# Mutating a nanobody against a YCII-related protein

The target was a YCII-related domain-containing protein from Mycobacteriaceae, possibly a single domain of it: MTATDARKELAETGHPGGPIYFACFTRRGNTSLADIERAFPPHKQWIADQEAAGRIVVAGPFLADDLTWDGDGLIVFRLDSAADARRLADQDPMHVQGLRTFEIVPWQLNEGFFRVGLTFSNGAFKFA

The starting binder was a nanobody, numbered sequentially along its chain: QVQLQESGGGLVQAGDSLRLSCAASGRTDNIDSMGWFRQAPGKEREFVAASFWVTIVEDSVKGRFTISRNNAKNTVYLQMNSLKPEDTAVYYCVAKVDISDEDSDEYEYEDYWGQGTQVTVSS

Backbone model:
Amino acid sequence: MTATDARKELAETGHPGGPIYFACFTRRGNTSLADIERAFPPHKQWIADQEAAGRIVVAGPFLADDLTWDGDGLIVFRLDSAADARRLADQDPMHVQGLRTFEIVPWQLNEGFFRVGLTFSNGAFKFA
Amino acid sequence: QVQLQESGGGLVQAGDSLRLSCAASGRTDNIDSMGWFRQAPGKEREFVAASFWVTIVEDSVKGRFTISRNNAKNTVYLQMNSLKPEDTAVYYCVAKVDISDEDSDEYEYEDYWGQGTQVTVSS
């Protein structure tokens, strides 16, 4: 079932909502943090490529209570199906090398906001 | 080219604390991350901690070691508490510098290493 088909079905039951995305929970498990650190540059490149192609809505690390990173993260994909999301997630260098494992969970974005500042003089764009 | 100067090593007793510093100089505007590795006698060099967008601390020293960074001074610090004889090693500062071409679609990095500072923890 595609994200578009799922939204149509939900709307027909009286439960409309926002877009459906695919949340990728990616976990380090027992991999050493040294291996995660070494693999981060190719992972960052892959993330940048997918973001530029419009396939990533948001992404970032999960942090421990002390705000250190244990290698875990969230990548929210804008794709048509969970199957497409799994295929794309399989290409992440962290997953190709077996350094992290992942789970795909359909996620519907219903609430939230962001603000954007734009200044005319220098053309700057920022989230407010 | 980046030069790294470590300081703060020395001889301490088990249970003591020690703070290492590493100051970067030269072409520092493209430093992506700074961190620490260590090498004990007869052992392979091992990762200790790094600071970039996030902070990573190796599992074996988590809770005892804290890394912090002052970007304005291009300096990274390693606070080492509750030191153990097993922490005895030469501690190396490392900086990962972004050498990517502005016209390139790919990230390229180069590592710069300090000369190391000896930390010795006696029982």
């Amino acid at each position: 079932m595609t994200a578009t088909d799922a939204r149509k079905e939900l709307a027909e039951t009286g439960h409309p909502g926002g877009p459906i995305y695919f949340a990728c929970f990616t976990r380090r498990g027992n991999t050493s943090l040294a291996d995660i650190e070494r693999a981060f540059p190719p992972h960052k490149q892959w993330i940048a490529d997918q973001e530029a192609a419009g396939r990533i809505v948001v992404a970032g690390p999960f942090l421990a209570d002390d705000l250190t990173w244990d290698g875990d993260g969230l990548i929210v994909f804008r794709l048509d199906s969970a199957a497409d999301a799994r295929r794309l997630a399989d290409q992440d260098p962290m997953h190709v090398q077996g350094l992290r494992t992942f789970e795909i969970v359909p996620w519907q974005l219903n609430e939230g906001f962001f603000r954007v500042g734009l200044t005319f003089s220098n053309g700057a764009f920022k989230f407010a | 080219q980046v030069q790294l100067q470590e300081s703060g090593g020395g001889l301490v007793q088990a249970g003591d604390s020690l703070r290492l510093s590493c100051a970067a100089s030269g072409r520092t505007d493209n430093i992506d991350s700074m961190g620490w590795f260590r090498q004990a006698p007869g052992k392979e060099r091992e990762f200790v901690a790094a600071s970039f967008w996030v902070t990573i601390v190796e599992d074996s020293v988590k809770g005892r070691f804290t890394i912090s960074r002052n970007n304005a001074k291009n300096t990274v610090y390693l606070q080492m508490n509750s030191l153990k004889p097993e922490d005895t090693a030469v501690y190396y500062c490392v900086a990962k510098v972004d050498i990517s071409d502005e016209d390139s679609d790919e990230y390229e990095y180069e590592d710069y290493w300090g000369q190391g500072t000896q930390v010795t923890v006696s029982s």

The site on the target comprised the helical residues Leu33, Ala34, Glu37, Phe40, Pro41, Lys44 and Gln45, the strand residue Pro61, and the loop residues Arg28, Leu63, Thr68, Trp69 and Asp70. The binder met it with its CDR loops and part of its framework. All structures and binding outcomes here were computed, not measured.

## Design 1: lysine 96 to isoleucine

The binder's Lys96, in CDR3, formed a salt bridge with target Glu37. Following its mutation to isoleucine, the complex was predicted to be less stable. No reliable pose emerged, perhaps because isoleucine offered the glutamate no countercharge. The starting binder remained the running best.

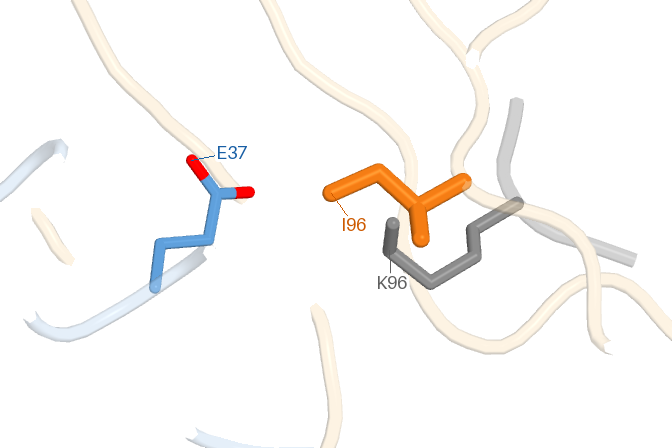
Lysine 96 to isoleucine beside Glu37, with the old side chain gray, the new one orange and the target blue. Only one of the repeated predictions is pictured each time, with dashes for its possible hydrogen bonds; a bond that most other predictions lack is treated as absent in the text.

## Design 2: phenylalanine 52 to tyrosine

In CDR2, Phe52 lay against the target's Phe40 and Trp69. For the tyrosine variant, predicted binding improved, making this the running best. Tyr52 touched target Phe40 and Glu37 and hydrogen-bonded to the glutamate. The added hydroxyl probably outweighed the loss of the Trp69 contact and of the binder's Lys96 salt bridge.

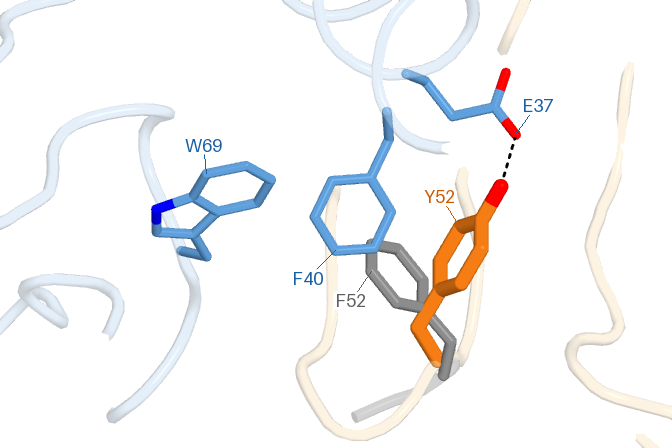
Phenylalanine 52 to tyrosine, with target Glu37, Phe40 and Trp69.

## Design 3: glutamate 58 to phenylalanine

The binder was changed at Glu58 in CDR2, which hydrogen-bonded to the backbone of target Ala34. What followed with phenylalanine was a large predicted impairment, and the mutation was dropped. The model could not place the binder with confidence. A bulky, nonpolar ring may have fitted poorly beside the helix.

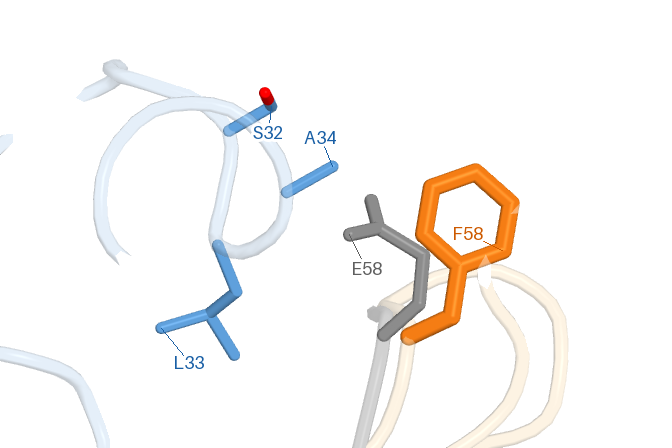
Glutamate 58 to phenylalanine, with target Ser32, Leu33 and Ala34.

## Design 4: threonine 55 to asparagine

Thr55 in CDR2 touched target Thr68 and made a backbone-to-backbone hydrogen bond with target Trp69. Following its mutation to asparagine, the modelled complex was more stable and became the running best. The backbone bond survived, but the Thr68 contact disappeared, as did a hydrogen bond from binder Lys62 to Thr68. These contacts did not explain the gain.

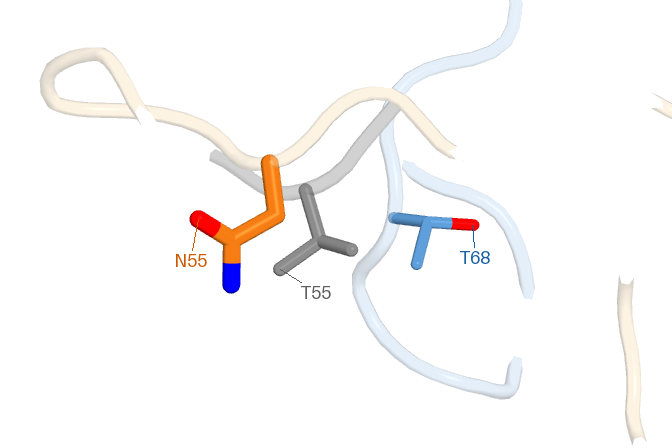
Threonine 55 to asparagine, with target Thr68.

## Design 5: aspartate 59 to tyrosine

Asp59 in CDR2 formed a salt bridge with target Arg28 but also sat near the like charge of target Asp70. For the tyrosine variant, predicted binding deteriorated sharply, so aspartate stayed. There was no dependable pose. The ring may have been too large for this spot.

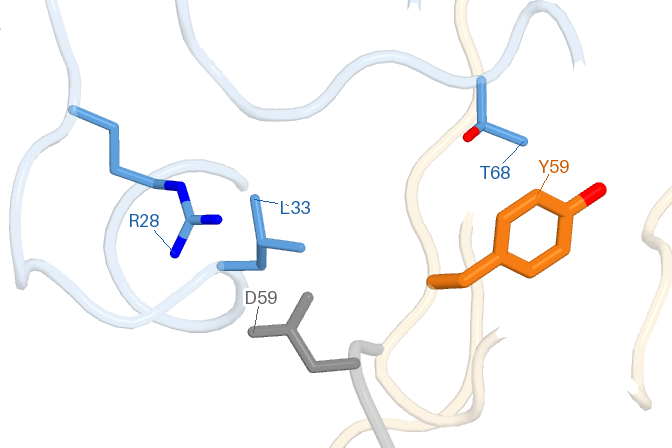
Aspartate 59 to tyrosine, laid onto the earlier pose, with target Arg28, Leu33 and Thr68.

## Design 6: tyrosine 52 to phenylalanine

The binder was changed back to phenylalanine at position 52, where tyrosine by now hydrogen-bonded to the side chain and backbone of target Glu37 and rested against Glu37, Phe40 and Pro41. What followed was a predicted impairment, and tyrosine was kept.

Phe52 touched only target Trp69. Binder Phe47 and Ile56 lost contact with Glu37, and binder Trp53 with target Lys44. The Lys96 salt bridge returned, along with hydrogen bonds from binder Lys62 and Asp105, but these apparently could not replace the hydroxyl's hold on the helix.

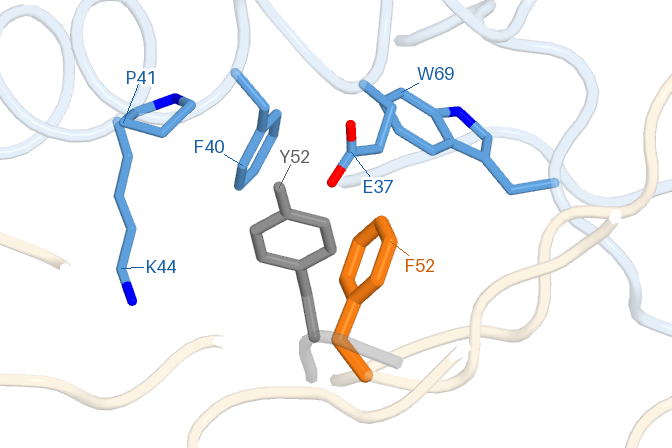
Tyrosine 52 to phenylalanine, with target Glu37, Phe40, Pro41, Lys44 and Trp69.

## Design 7: aspartate 32 to glycine, isoleucine 56 to glutamine, tyrosine 107 to tryptophan, tyrosine 109 to lysine

Asp32 in CDR1 formed a salt bridge with target Lys44, and Ile56 in CDR2 touched target Leu33, Glu37 and Trp69. In CDR3, Tyr107 lay on target Gln45 and Tyr109 on target Pro41. Following the four mutations, the complex was predicted to be far less stable, and none was kept. No credible pose was found. Lost charge pairing and nonpolar packing were plausible causes, but no single mutation could be blamed.

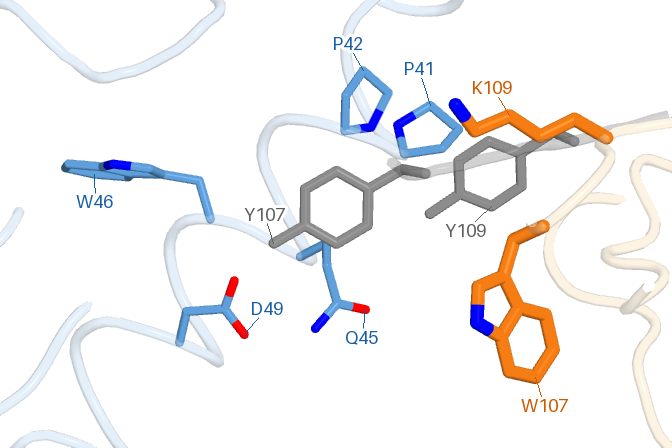
Tyrosine 107 to tryptophan and tyrosine 109 to lysine, laid onto the earlier pose, with target Pro41, Pro42, Gln45, Trp46 and Asp49.

## Design 8: tryptophan 53 to glutamate

Trp53 in CDR2 rested against the target's Phe40 and Lys44. For the glutamate variant, predicted binding improved greatly, giving a new running best. Glu53 kept both contacts and added a salt bridge to Lys44. Glutamate probably suited this patch because its methylene groups could pack while its carboxylate paired with the lysine.

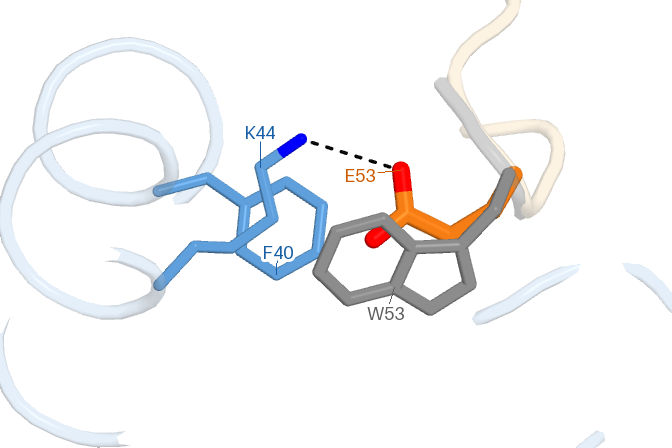
Tryptophan 53 to glutamate, with target Phe40 and Lys44.

## Design 9: isoleucine 56 to valine

The binder was changed by shortening Ile56, which touched target Leu33, Glu37 and Trp69, to valine. What followed was a large predicted impairment, so isoleucine stayed. Val56 still reached Leu33 and Trp69 but not Glu37. Binder Val54 gained contact with target Leu63, while binder Glu53 no longer packed against target Phe40 and Lys44. Removing one carbon may have shifted how the whole loop sat.

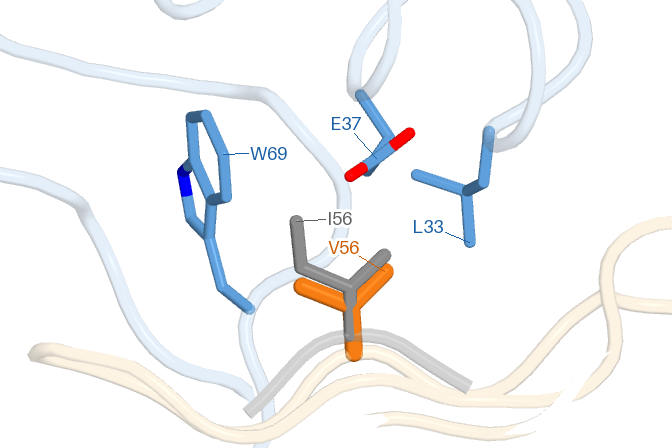
Isoleucine 56 to valine, with target Leu33, Glu37 and Trp69.

## Design 10: aspartate 59 to asparagine

Binder Asp59 still paired with target Arg28, close to target Asp70. Following its mutation to asparagine, the modelled complex was about equally stable, and the running best stood. Asn59 only grazed target Arg28 and Leu33, while binder Tyr52 gained a hydrogen bond to the target's Glu37 backbone, which seemed to come and go between models. Relief of repulsion from Asp70 may have offset the lost salt bridge. This suggested that tyrosine's problem here had been bulk more than lack of charge.

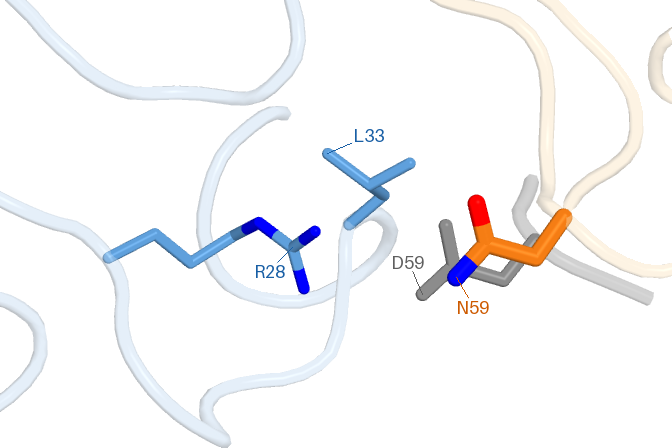
Aspartate 59 to asparagine, with target Arg28 and Leu33.

## Design 11: alanine 50 to valine, glutamate 58 to valine, aspartate 59 to tyrosine, tyrosine 107 to histidine

In CDR2, Ala50 touched target Glu37, Glu58 bonded to the target's Ala34 backbone, and Asp59 paired with target Arg28. Binder Tyr107 lay on target Gln45. For this variant, predicted binding deteriorated severely, and the set was discarded. The pose was uncertain. Tyrosine at 59 had been very damaging alone and might have sufficed, though the other mutations could have contributed.

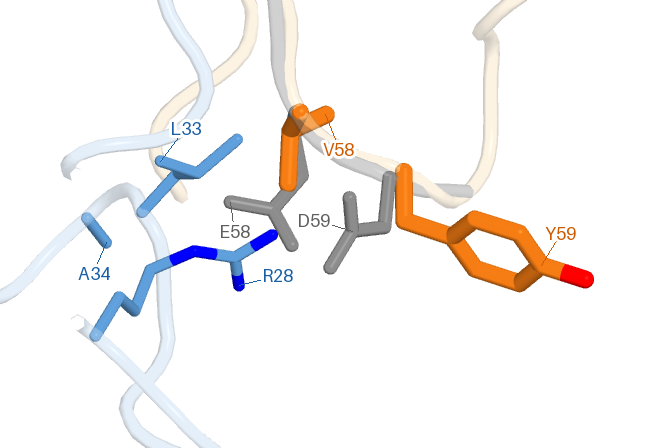
Aspartate 59 to tyrosine and glutamate 58 to valine, laid onto the earlier pose, with target Arg28, Leu33 and Ala34.

## Design 12: glutamate 58 to aspartate, lysine 96 to arginine, glutamate 108 to isoleucine, tyrosine 109 to methionine

The binder was changed at Glu58, which bonded to the target's Ala34 backbone, and at three CDR3 positions. Lys96 and Tyr109 both touched target Pro41, while Glu108 had no steady target contact. What followed was a predicted enhancement, and all four mutations entered the running best.

Arg96 formed a salt bridge with target Glu37, and Met109 kept the Pro41 contact. Asp58 merely brushed target Leu33 and Ala34, so the old hydrogen bond seemed dispensable, and Ile108 made no lasting contact. The restored salt bridge was a plausible contributor, but the credit belonged to the set.

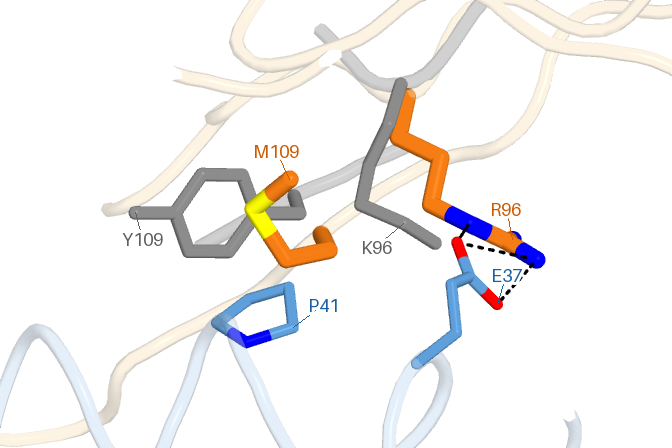
Lysine 96 to arginine and tyrosine 109 to methionine, with target Glu37 and Pro41.

## Design 13: tyrosine 52 to phenylalanine

In this background, binder Tyr52 hydrogen-bonded to the side chain and backbone of target Glu37 and lay against Glu37, Phe40 and Pro41. Following its mutation to phenylalanine, the complex was predicted to be less stable, so tyrosine remained. Phe52 touched target Phe40 and Trp69, as at the start, which again implicated the hydroxyl.

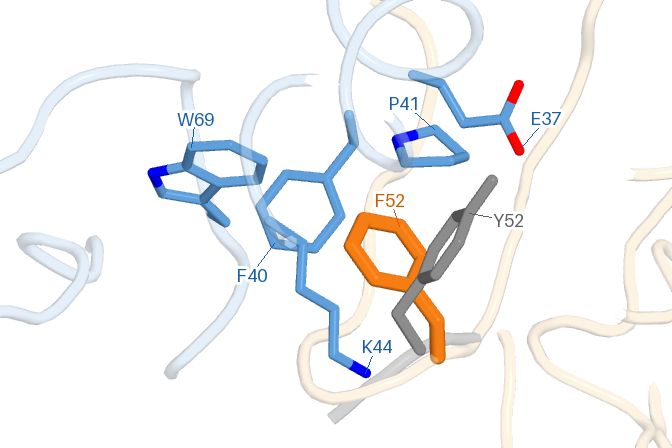
Tyrosine 52 to phenylalanine, with target Glu37, Phe40, Pro41, Lys44 and Trp69.

## Design 14: tyrosine 52 to histidine

Binder Tyr52, with those same bonds to target Glu37, was next replaced by a smaller polar ring. For the histidine variant, predicted binding deteriorated, and it was set aside. His52 kept the packing and the bond to the Glu37 side chain but missed the backbone, and binder Glu53 lost contact with target Phe40. Tyrosine's longer reach probably mattered along with its polarity.

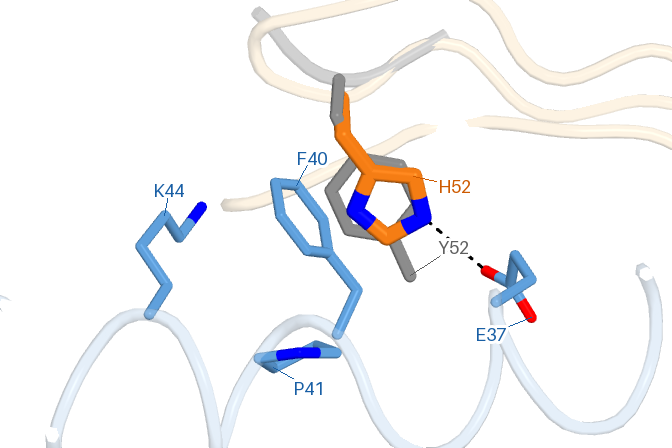
Tyrosine 52 to histidine, with target Glu37, Phe40, Pro41 and Lys44.

## Design 15: arginine 96 to tyrosine

The binder was changed at Arg96, the salt-bridge partner of target Glu37. What followed with tyrosine was a predicted impairment, and arginine was retained. Tyr96 scarcely reached Glu37. Together with the isoleucine result, this suggested a preference for a long, positive side chain.

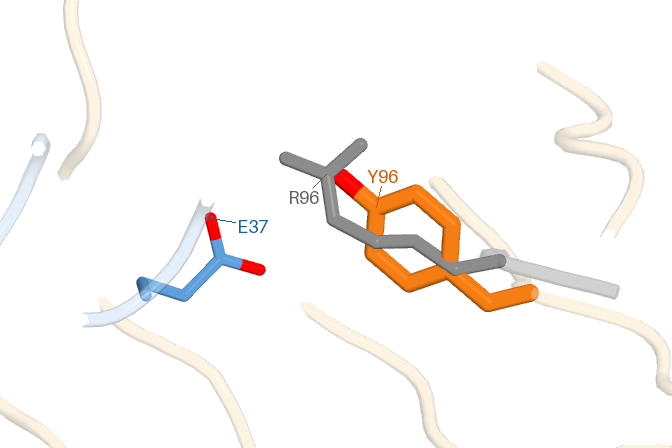
Arginine 96 to tyrosine, with target Glu37.

## Design 16: glutamate 53 to valine

Binder Glu53 lay against target Phe40 and Lys44 and formed a salt bridge with the lysine. Following its mutation to valine, the modelled complex was less stable, so glutamate stayed. Val53 made only glancing contact with Phe40, presumably lacking both the length and the charge to engage Lys44.

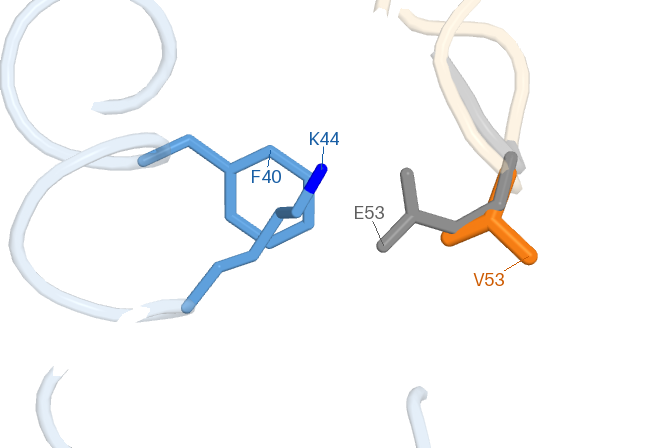
Glutamate 53 to valine, with target Phe40 and Lys44.

## Design 17: glutamate 53 to tryptophan

Binder Glu53, which touched target Phe40 and paired with Lys44, was returned to the original tryptophan. For this variant, predicted binding deteriorated greatly, and the running best stood. Trp53 touched target Phe40, Lys44 and Pro61 but made no salt bridge. Broader packing apparently could not replace the charge, and since valine cost less, bulk may have added a penalty.

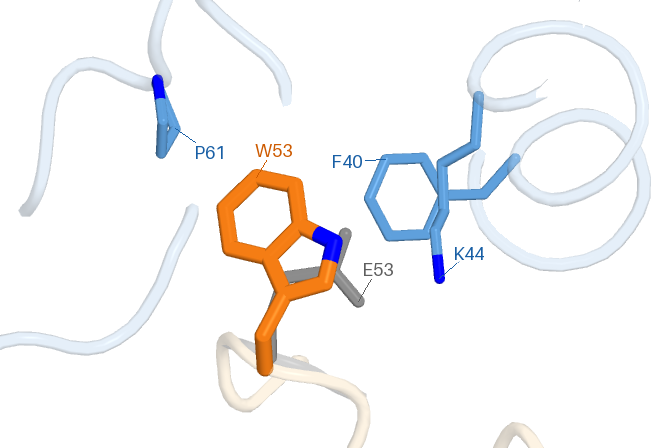
Glutamate 53 to tryptophan, with target Phe40, Lys44 and Pro61.

## Design 18: tyrosine 107 to histidine

The binder was changed at Tyr107, which lay on target Gln45. What followed with histidine was essentially no net effect on predicted binding, and tyrosine was left in place. His107 made the same contact, suggesting that either ring could serve.

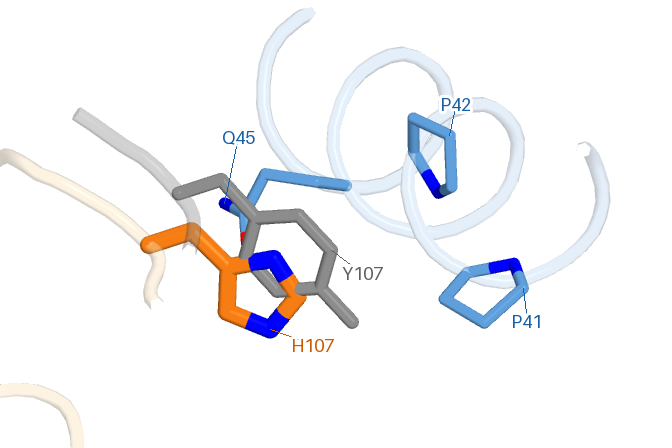
Tyrosine 107 to histidine, with target Pro41, Pro42 and Gln45.

## The overall best design

Design 12 was the best overall, with a confidently modelled interface and far better predicted binding than the start. It carried Tyr52, Glu53, Asn55, Asp58, Arg96, Ile108 and Met109: QVQLQESGGGLVQAGDSLRLSCAASGRTDNIDSMGWFRQAPGKEREFVAASYEVNIVDDSVKGRFTISRNNAKNTVYLQMNSLKPEDTAVYYCVARVDISDEDSDEYIMEDYWGQGTQVTVSS

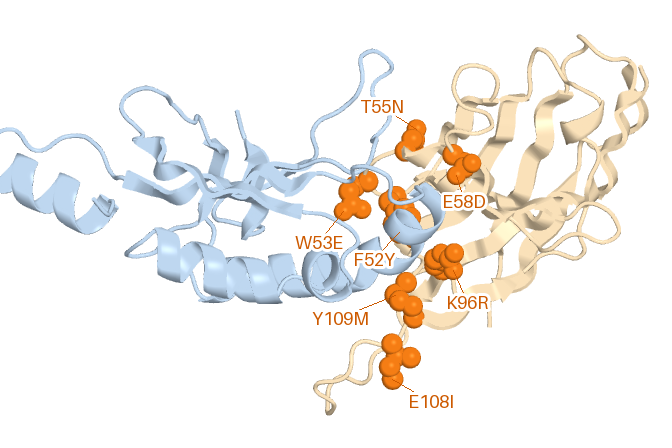
The final complex, with the target pale blue, the binder pale orange and the side chains that differ from the start as orange spheres.

## What the target wanted from a binder

The predictions favored a binder that gripped the target's Glu37 and Lys44 through complementary charges and hydrogen bonds. That meant tyrosine at binder position 52 and a positive side chain at 96 for Glu37, and glutamate at 53, joined by Asp32, for Lys44. Isoleucine was preferred at 56, against target Leu33, Glu37 and Trp69, with binder Phe47 and Val54 supplying further nonpolar packing. Asparagine was favored over threonine at 55, where the backbone bonded to target Trp69.

The models accepted aspartate or asparagine at binder position 59 and tyrosine or histidine at 107. They argued against large aromatic rings at 53, 58 and 59, uncharged replacements at 53 and 96, and shorter side chains at 52 and 56.